# Antibody recognition of a Paenibacillus DUF3221 protein

The target was a DUF3221 domain-containing protein from Paenibacillus.

Target sequence: MKPLLLALLIAMAFTTGCTTSSQKAEPQNKEQNNDSEEFRIDEGRIVEKTMRWENTYLVLLIPNLSKEEVMTKTRNQLVEENKEQDIAYYFVDKKLYNTLDIGQQVRVKAELHQLEPYPPIRSAIKLEVLE

The binder was an antibody Fv, numbered sequentially along each chain.

Starting sequences: VH: EVQLVESGGGLVQPGGSLRLSCAASGFDLGYYRMHWVRQAPGKGLEWVAYINLFVGSTSYADSVKGRFTISADTSKNTAYLQMNSLRAEDTAVYYCARTSISTQGAFEYWGQGTLVTVSS VL: DIQMTQSPSSLSASVGDRVTITCRASQSIGDDLAWYQQKPGKAPKLLIYSATSLQSGVPSRFSGSRSGTDFTLTISSLQPEDFATYYCQQILRRRYTFGQGTKVEIK

Structure prediction before any mutation:
Amino acid sequence: MKPLLLALLIAMAFTTGCTTSSQKAEPQNKEQNNDSEEFRIDEGRIVEKTMRWENTYLVLLIPNLSKEEVMTKTRNQLVEENKEQDIAYYFVDKKLYNTLDIGQQVRVKAELHQLEPYPPIRSAIKLEVLE
Amino acid sequence: EVQLVESGGGLVQPGGSLRLSCAASGFDLGYYRMHWVRQAPGKGLEWVAYINLFVGSTSYADSVKGRFTISADTSKNTAYLQMNSLRAEDTAVYYCARTSISTQGAFEYWGQGTLVTVSS
Amino acid sequence: DIQMTQSPSSLSASVGDRVTITCRASQSIGDDLAWYQQKPGKAPKLLIYSATSLQSGVPSRFSGSRSGTDFTLTISSLQPEDFATYYCQQILRRRYTFGQGTKVEIK
């Protein structure tokens, strides 16, 4: 499945008064048509690097992990143990992807809209390696 | 090689409509944020709009909101700017641009521009 | 809106001169600033991103610096091909405000 088709369907669902399935998580006071000047700022440790589709480079972030946890547990263990945290994939370009390593702590500026598999997929605007 | 080529500019009367195209090559525009930036003759650069098809988001400058619509056709790898209710102040060269996250969101690639003239 | 005030609006300099262009943001934007070069009849070209980072393929005579909300583009030794207009841009927030431009003319 190409992310373009999925993105269009998900964006239409969010902009047309989405179902109750995402109702509790909808942001308060945000403009649905992207008129807001706001982006989200997220932090987490890189747990996985993967390419899902042609030219689709993703990094999986989990907040509040130590580097030791990332280096000693599997990706699936970390996701299962941290389901209550804001776990997400972030789409980045190939050039940045090739410079990133599992275990790095990063800060990501991203679009408020996201694709809604679990974990969700966000579109990164800026990514900064903290440690 | 990344290339952006704008087309569809021309002379139009106030209140008229025009659709600009930005043909992309060397990348799939569905995975990148695409922008329109305009430059009135002898003036500076003004951001107009962007689209991110990957997550389905758009944004517009206040000066064009409600009159302009950014869209894209992934089968043609082309972004569009539909301009309605055109005014003399919309006279400009219109550029499309692509951002890159590896340059921290800066506008890394630009097309050559297409001229729109709104005049009686 | 974040306003970007660029100075000077124009300048003339000789080949080999050190040229400095400044840009002031109306509020803090951190390092979310880019510099562009635009030659007559051409599209802008990215020179500097993140206030100080040199874009690939840009000559090392170009550099950027920041002090608070004041940003500087420096050309250490002006060359004939550097005749252009230069723009700063904030990229912290949507609306992506540009400075009004600085035209550099070679004597």

The target site combined a strand running from Ser123 to Glu128, the neighbouring Phe91–Leu96 stretch, a polar patch around Lys109, Glu111 and His113, and an acidic loop near Glu38. All structures and binding effects were computed rather than measured. Each round modified the reference, meaning the best design up to that point.

## Round 1

The first changes were heavy-chain p.Leu29Asp + p.Ser57Arg. Leu29 had no stable contact, while Ser57 hydrogen-bonded to target Glu111 and lay against His113.

The binder bearing both was predicted to outperform the starting design and became the reference. Arg57 formed salt bridges with target Glu38 and Glu111, Asp29 met Tyr57 and Asp93, and a shift in pose paired heavy-chain Asp28 with target Lys94. A long cationic side chain plausibly suited the acidic patch, although neither change was tested alone.

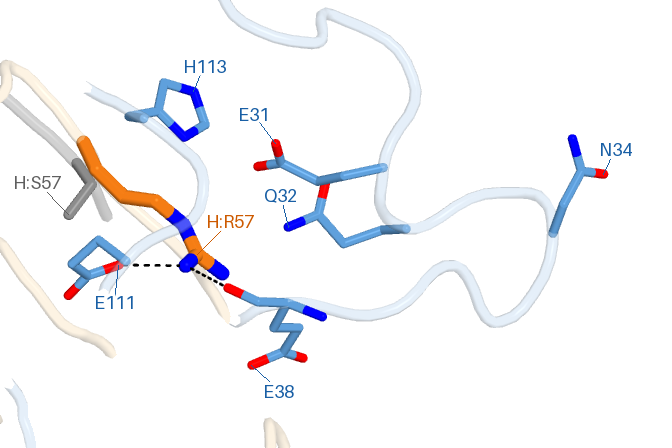
Heavy-chain p.Ser57Arg near target Glu38, Glu111 and His113, with the old side chain gray, the new one orange and target residues blue. In every panel, a dashed line is a polar contact in that particular model; a bond that most other predictions lack is treated as absent in the text.

## Round 2

Next came heavy-chain p.Asp28Leu + p.Tyr50Trp + p.Phe54Gly. Asp28 had paired with target Lys94, Tyr50 had hydrogen-bonded to Glu111, and Phe54 had nestled among Ile10, Thr56, Phe91, Leu115 and Ile121.

Owing to these changes, the modelled complex weakened greatly. No reliable pose emerged, but removing a charge, a hydroxyl and a hydrophobic side chain together may have cost too much.

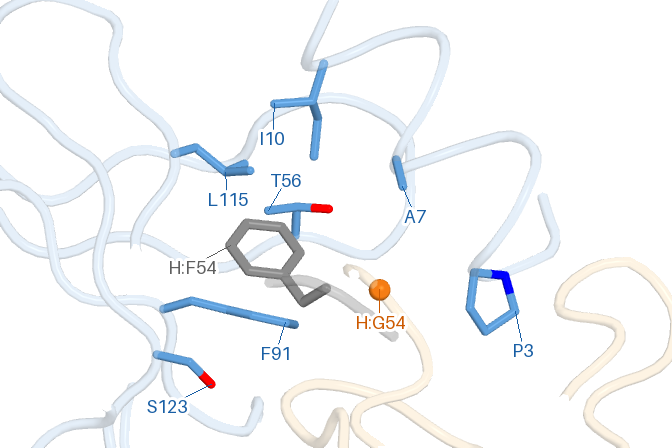
Heavy-chain p.Phe54Gly, superposed on the earlier pose, with target Ile10, Phe91 and Leu115.

## Round 3

Heavy-chain p.Asp28Thr + p.Gly30Ser + p.Tyr50Asn again replaced the partners of target Lys94 and Glu111, along with a glycine that grazed Asn55.

It seemed that the set left predicted affinity lower. Ser30 hydrogen-bonded to target Asn55 and Thr56, but Thr28 only brushed Lys94, Asn50 had no lasting partner, and Arg57 lost its salt bridge to Glu111. The new bonds apparently did not offset these losses.

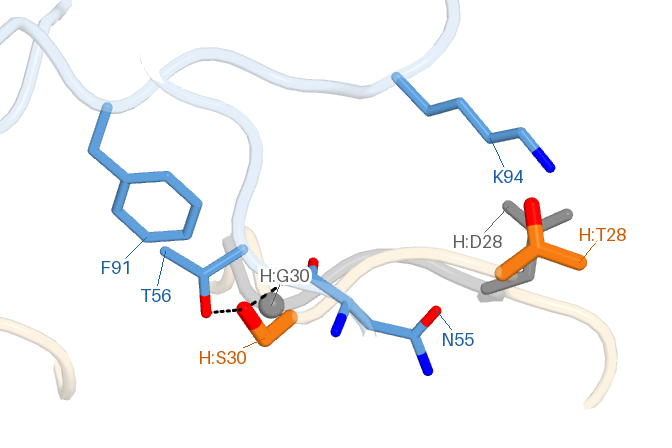
Heavy-chain p.Gly30Ser + p.Asp28Thr beside target Asn55, Thr56 and Lys94.

## Round 4

Heavy-chain p.Gly105Leu was combined with light-chain p.Arg94Ala. Gly105 had just reached target Ile125, and Arg94 had held Glu38 by a salt bridge and a backbone hydrogen bond.

The mutant was classified as strongly affinity-reducing in the prediction. Leu105 rested on target Ile125 and the Ala94 backbone bonded to Glu37, but the shifted pose broke hydrogen bonds from heavy-chain Gln104 to target Leu127 and from light-chain Leu92 to target Lys109. Added bulk, lost charge or both could have been responsible.

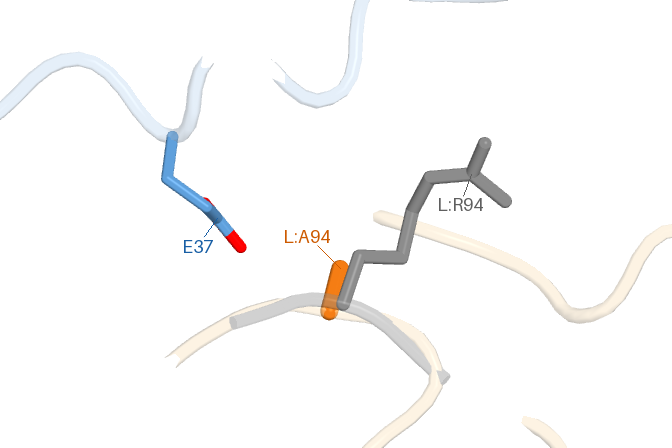
Light-chain p.Arg94Ala near target Glu37, with the old binder superposed on the new pose.

## Round 5

Heavy-chain p.Asp28Arg + p.Ser102Lys replaced the salt bridge to target Lys94 and a hydrogen bond to Lys95.

Relative to the reference, predicted binding deteriorated sharply. Arg28 bonded through its backbone to target Asn55, and Lys102 scarcely reached Asp93. Both changes put positive charge where a target lysine had been the partner, suggesting repulsion.

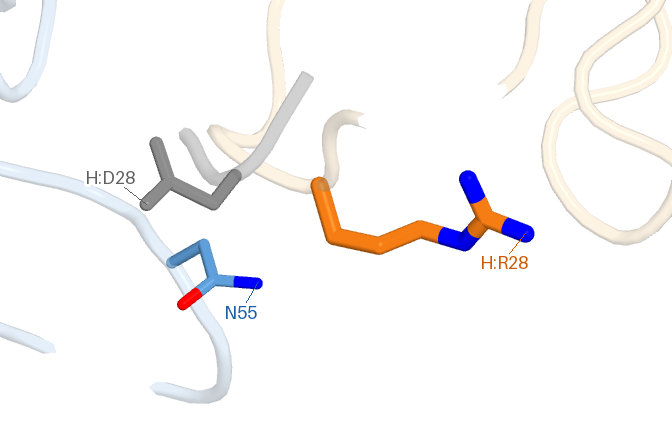
Heavy-chain p.Asp28Arg near target Asn55, with the old binder overlaid on the new pose.

## Round 6

Heavy-chain p.Arg33Phe + p.Asn52Thr altered two hydrogen-bonding residues. Arg33 had engaged target Ser123 and the Ala124 backbone, and Asn52 had engaged Glu111 and Ser123.

Per the model, the pair probably impaired recognition. Phe33 lay against target Glu111, Ser123 and Ile125, and Thr52 against Glu111, without those bonds. Simple packing may have been a poor substitute on this polar surface, though the cost could not be assigned to either position.

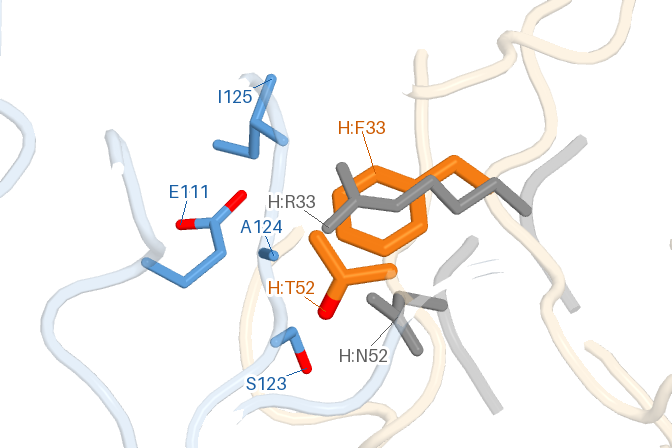
Heavy-chain p.Arg33Phe + p.Asn52Thr facing target Glu111, Ser123, Ala124 and Ile125.

## Round 7

Heavy-chain p.Gln104Asn + p.Tyr109Lys accompanied light-chain p.Asp32His. Gln104 had lain along target Lys126 and bonded to the Leu127 backbone, Tyr109 had skimmed Lys95, and Asp32 had formed a salt bridge with Lys126.

This binder was predicted to underperform the reference by a wide margin, and it could not be placed with confidence. A shorter amide and the loss of an acid may have loosened the hold around target Lys126.

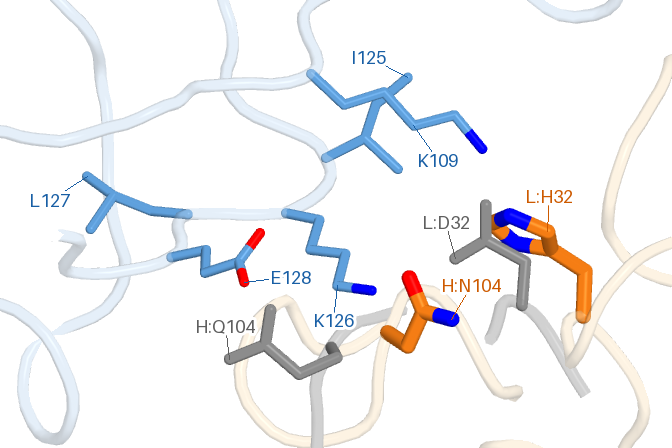
Heavy-chain p.Gln104Asn and light-chain p.Asp32His around target Lys109, Lys126 and Leu127.

## Round 8

Heavy-chain p.Tyr50Asn + p.Arg57Asn + p.Gln104Lys replaced two partners of target Glu111, one also paired with Glu38, and the glutamine bonded to Leu127.

With these changes, the computed complex weakened substantially. Asn50 lost contact, Asn57 retained only target His113, and Lys104 sat against Lys126 without the Leu127 bond. The asparagines were probably too short to reach the acids, while the lysine brought like charges together.

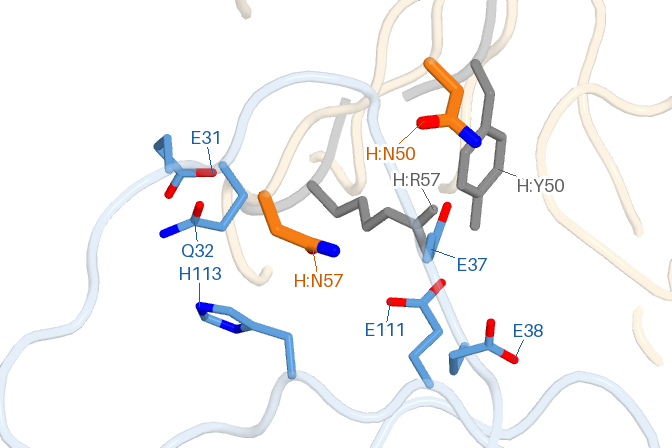
Heavy-chain p.Arg57Asn + p.Tyr50Asn near target Glu38, Glu111 and His113.

## Round 9

Heavy-chain p.Gly30Trp + p.Arg33Thr + p.Phe54Leu followed. Gly30 had lightly touched target Asn55, Arg33 had bonded to Ser123 and Ala124, and Phe54 had occupied the hydrophobic patch around Phe91.

Predicted affinity appeared to stay about where it was, and the reference stood. Trp30 spread over target Lys2, Pro3 and Thr56, Thr33 made no persistent contact, and Leu54 met Phe91, Leu115 and Ser123. Gains may have balanced losses, but the Arg33 bonds were evidently dispensable in this combination.

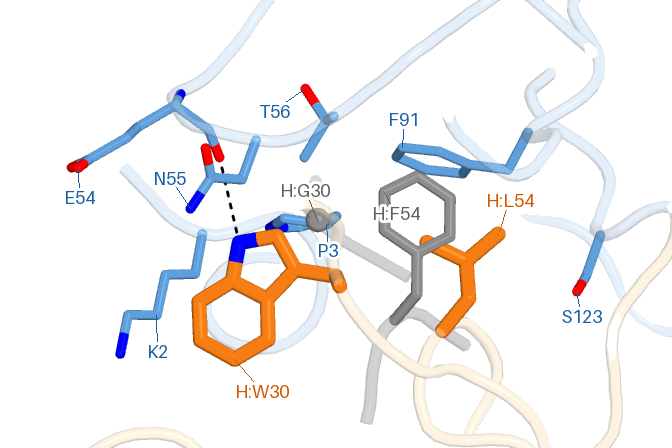
Heavy-chain p.Phe54Leu + p.Gly30Trp with target Lys2, Pro3, Thr56 and Phe91.

## Round 10

The changes were heavy-chain p.Leu53Pro + p.Ile101Val. Leu53 had no regular partner, whereas Ile101 sat among target Val92, Leu96, Ala124, Ile125 and Lys126, its backbone bonded to Asp93.

The prediction classed this mutant as strongly affinity-enhancing, and it became the reference. Val101 kept these contacts except Val92, while Pro53 grazed target Ile10 and Ala11. As the pose adjusted, heavy-chain Tyr31 gained target Phe91 and Val92, Asp29 bonded to the Lys94 backbone, and Arg33 lost its hydrogen bonds. Proline may have stiffened its loop, or valine may have seated more easily; the contacts alone did not explain so large a gain.

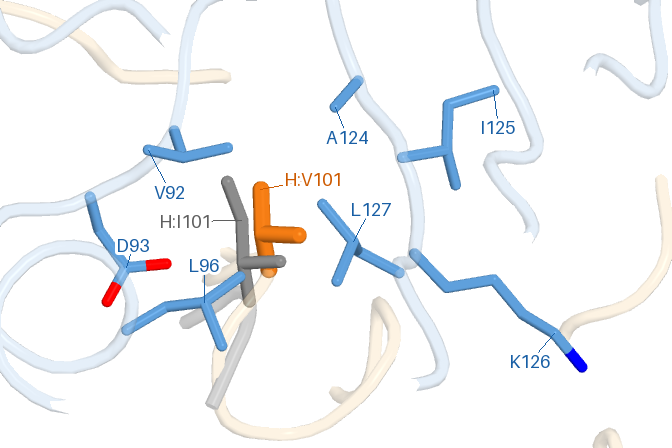
Heavy-chain p.Ile101Val among target Val92, Leu96, Ala124, Ile125 and Lys126.

## Round 11

Light-chain p.Leu92Glu + p.Arg93Asn replaced a leucine whose backbone bonded to target Lys109 and an arginine resting on Glu37.

Against the reference, modelled binding persisted essentially unchanged, and the pair was not retained. Glu92 preserved the backbone bond, and Asn93 hydrogen-bonded to Glu37. A main-chain contact can survive substitution, which probably explained the tolerance at position 92.

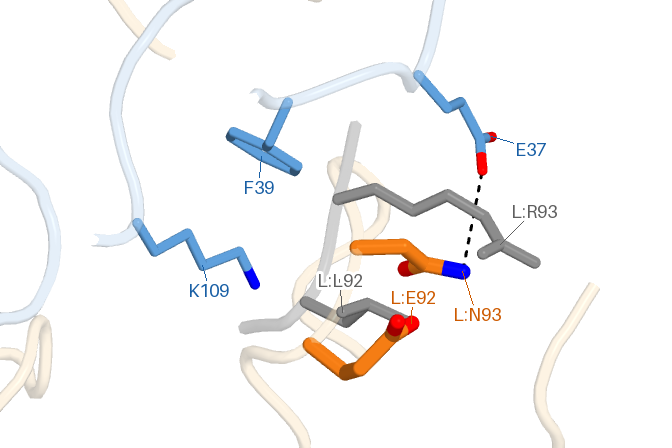
Light-chain p.Leu92Glu + p.Arg93Asn near target Glu37, Phe39 and Lys109.

## Round 12

Heavy-chain p.Thr58Ile + p.Thr99Asp joined light-chain p.Tyr96His. Thr58 had marginal contact with target Cys18, and the other two had no consistent partner.

According to the model, the set probably enhanced recognition, and it became the reference. None of the new residues steadily touched the target. In the altered pose, heavy-chain Arg33 regained its bonds to target Ser123 and Ala124, Val101 reached Val92, and Asp29 no longer lay unfavourably close to the like charge of Asp93, although Arg57 lost its Glu111 salt bridge. The benefit was presumably indirect, perhaps through loop positioning.

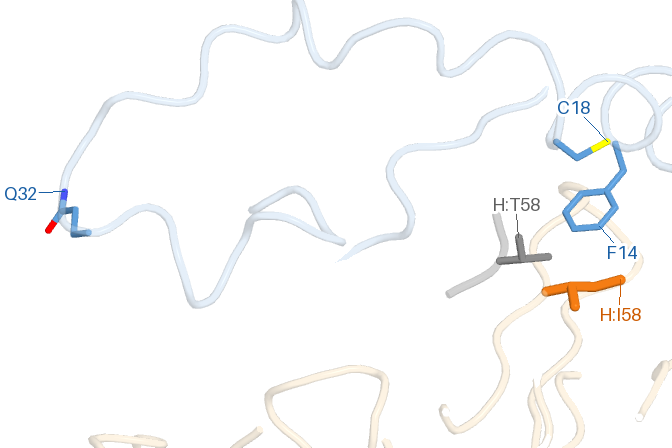
Heavy-chain p.Thr58Ile with target Phe14, Cys18 and Gln32.

## Round 13

Heavy-chain p.Phe54Leu + p.Arg57Lys + p.Val101Arg altered residues resting, respectively, on target Ile10, on Glu111 and in the pocket between Leu96 and Ile125.

The resulting binder was predicted to fall far short of the reference and yielded no dependable pose. Since Leu54 had been tolerated in round 9, a long, charged arginine in a largely nonpolar pocket was the likeliest cause, though it was not isolated.

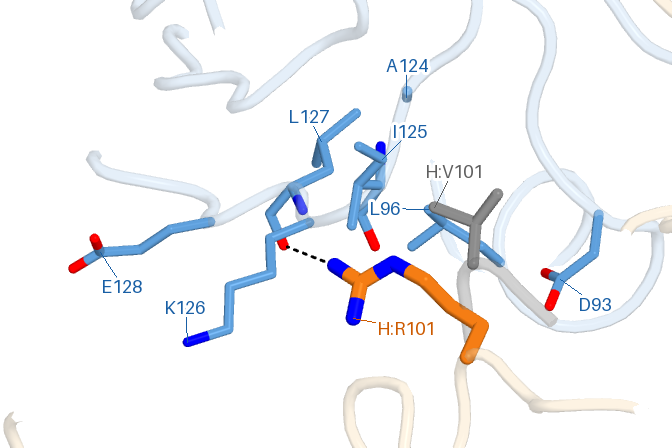
Heavy-chain p.Val101Arg near target Asp93, Leu96, Ile125 and Lys126.

## Round 14

Heavy-chain p.Val55Leu + p.Val101Leu came with light-chain p.Ser28Lys. Val55 had contacted target Glu111, His113 and Ser123, Val101 had filled its pocket, and the two had backbone bonds to His113 and Asp93, respectively. Ser28 had no stable contact.

Owing to this combination, the predicted complex weakened. Leu55 moved onto target Phe91 and Ser123, Leu101 extended to Leu127, and Lys28 remained unengaged. Both backbone bonds disappeared, suggesting that the larger side chains displaced their loops.

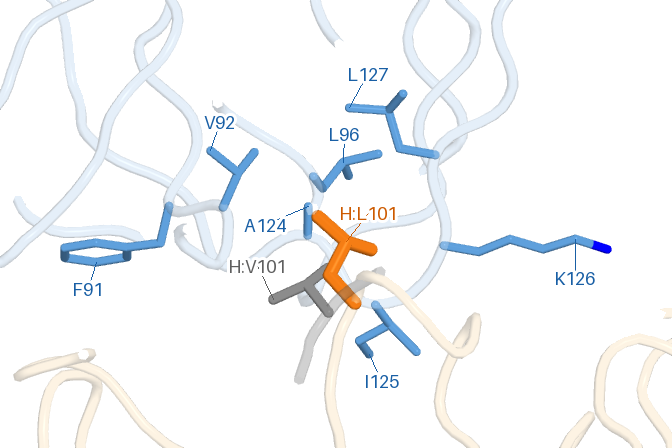
Heavy-chain p.Val101Leu among target Val92, Leu96, Ile125 and Leu127.

## The final design

The best design was that of round 12, with a confidently modelled interface and far better predicted binding than the start. It carried heavy-chain p.Leu29Asp + p.Leu53Pro + p.Ser57Arg + p.Thr58Ile + p.Thr99Asp + p.Ile101Val and light-chain p.Tyr96His.

Final sequences: VH: EVQLVESGGGLVQPGGSLRLSCAASGFDDGYYRMHWVRQAPGKGLEWVAYINPFVGRISYADSVKGRFTISADTSKNTAYLQMNSLRAEDTAVYYCARDSVSTQGAFEYWGQGTLVTVSS VL: DIQMTQSPSSLSASVGDRVTITCRASQSIGDDLAWYQQKPGKAPKLLIYSATSLQSGVPSRFSGSRSGTDFTLTISSLQPEDFATYYCQQILRRRHTFGQGTKVEIK

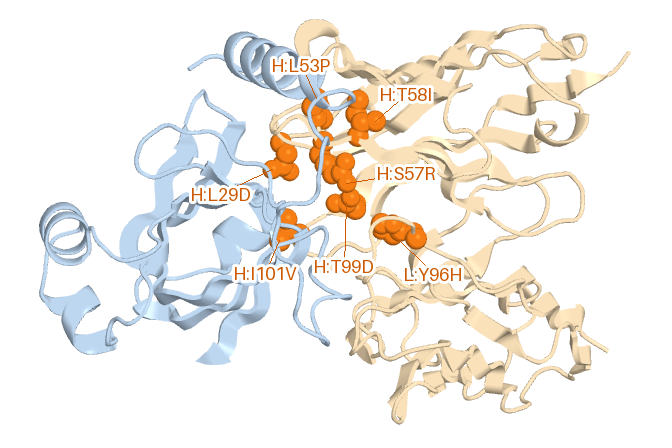
The final complex, with the target pale blue, the binder pale orange and side chains differing from the start as orange spheres.

## What the predictions favoured

The target's pocket between Leu96 and Ile125 appeared to suit a compact, branched hydrophobic residue, best valine, at heavy-chain 101. Its lysines were matched by acids: Lys94 by heavy-chain Asp28, Lys95 by heavy-chain Glu108, and Lys126 by light-chain Asp32. The acidic region around Glu38 and Glu111 favoured long donors, namely heavy-chain Tyr50 and Arg57 and light-chain Arg94, although individual salt bridges varied with the pose.

Heavy-chain Val55, Ser102 and Gln104 supplied hydrogen bonds to target His113, Asp93 and Leu127, and Asn52 bonded to Ser123. Heavy-chain 54 seemed to need a hydrophobic side chain, while light-chain 92 and 93 were permissive. Because changes always came in groups, these preferences remained inferences. The predictions argued against placing positive charge beside the target's lysines, shortening the donors that reached Glu111 and Leu127, and replacing the valines at heavy-chain 55 and 101 with longer side chains.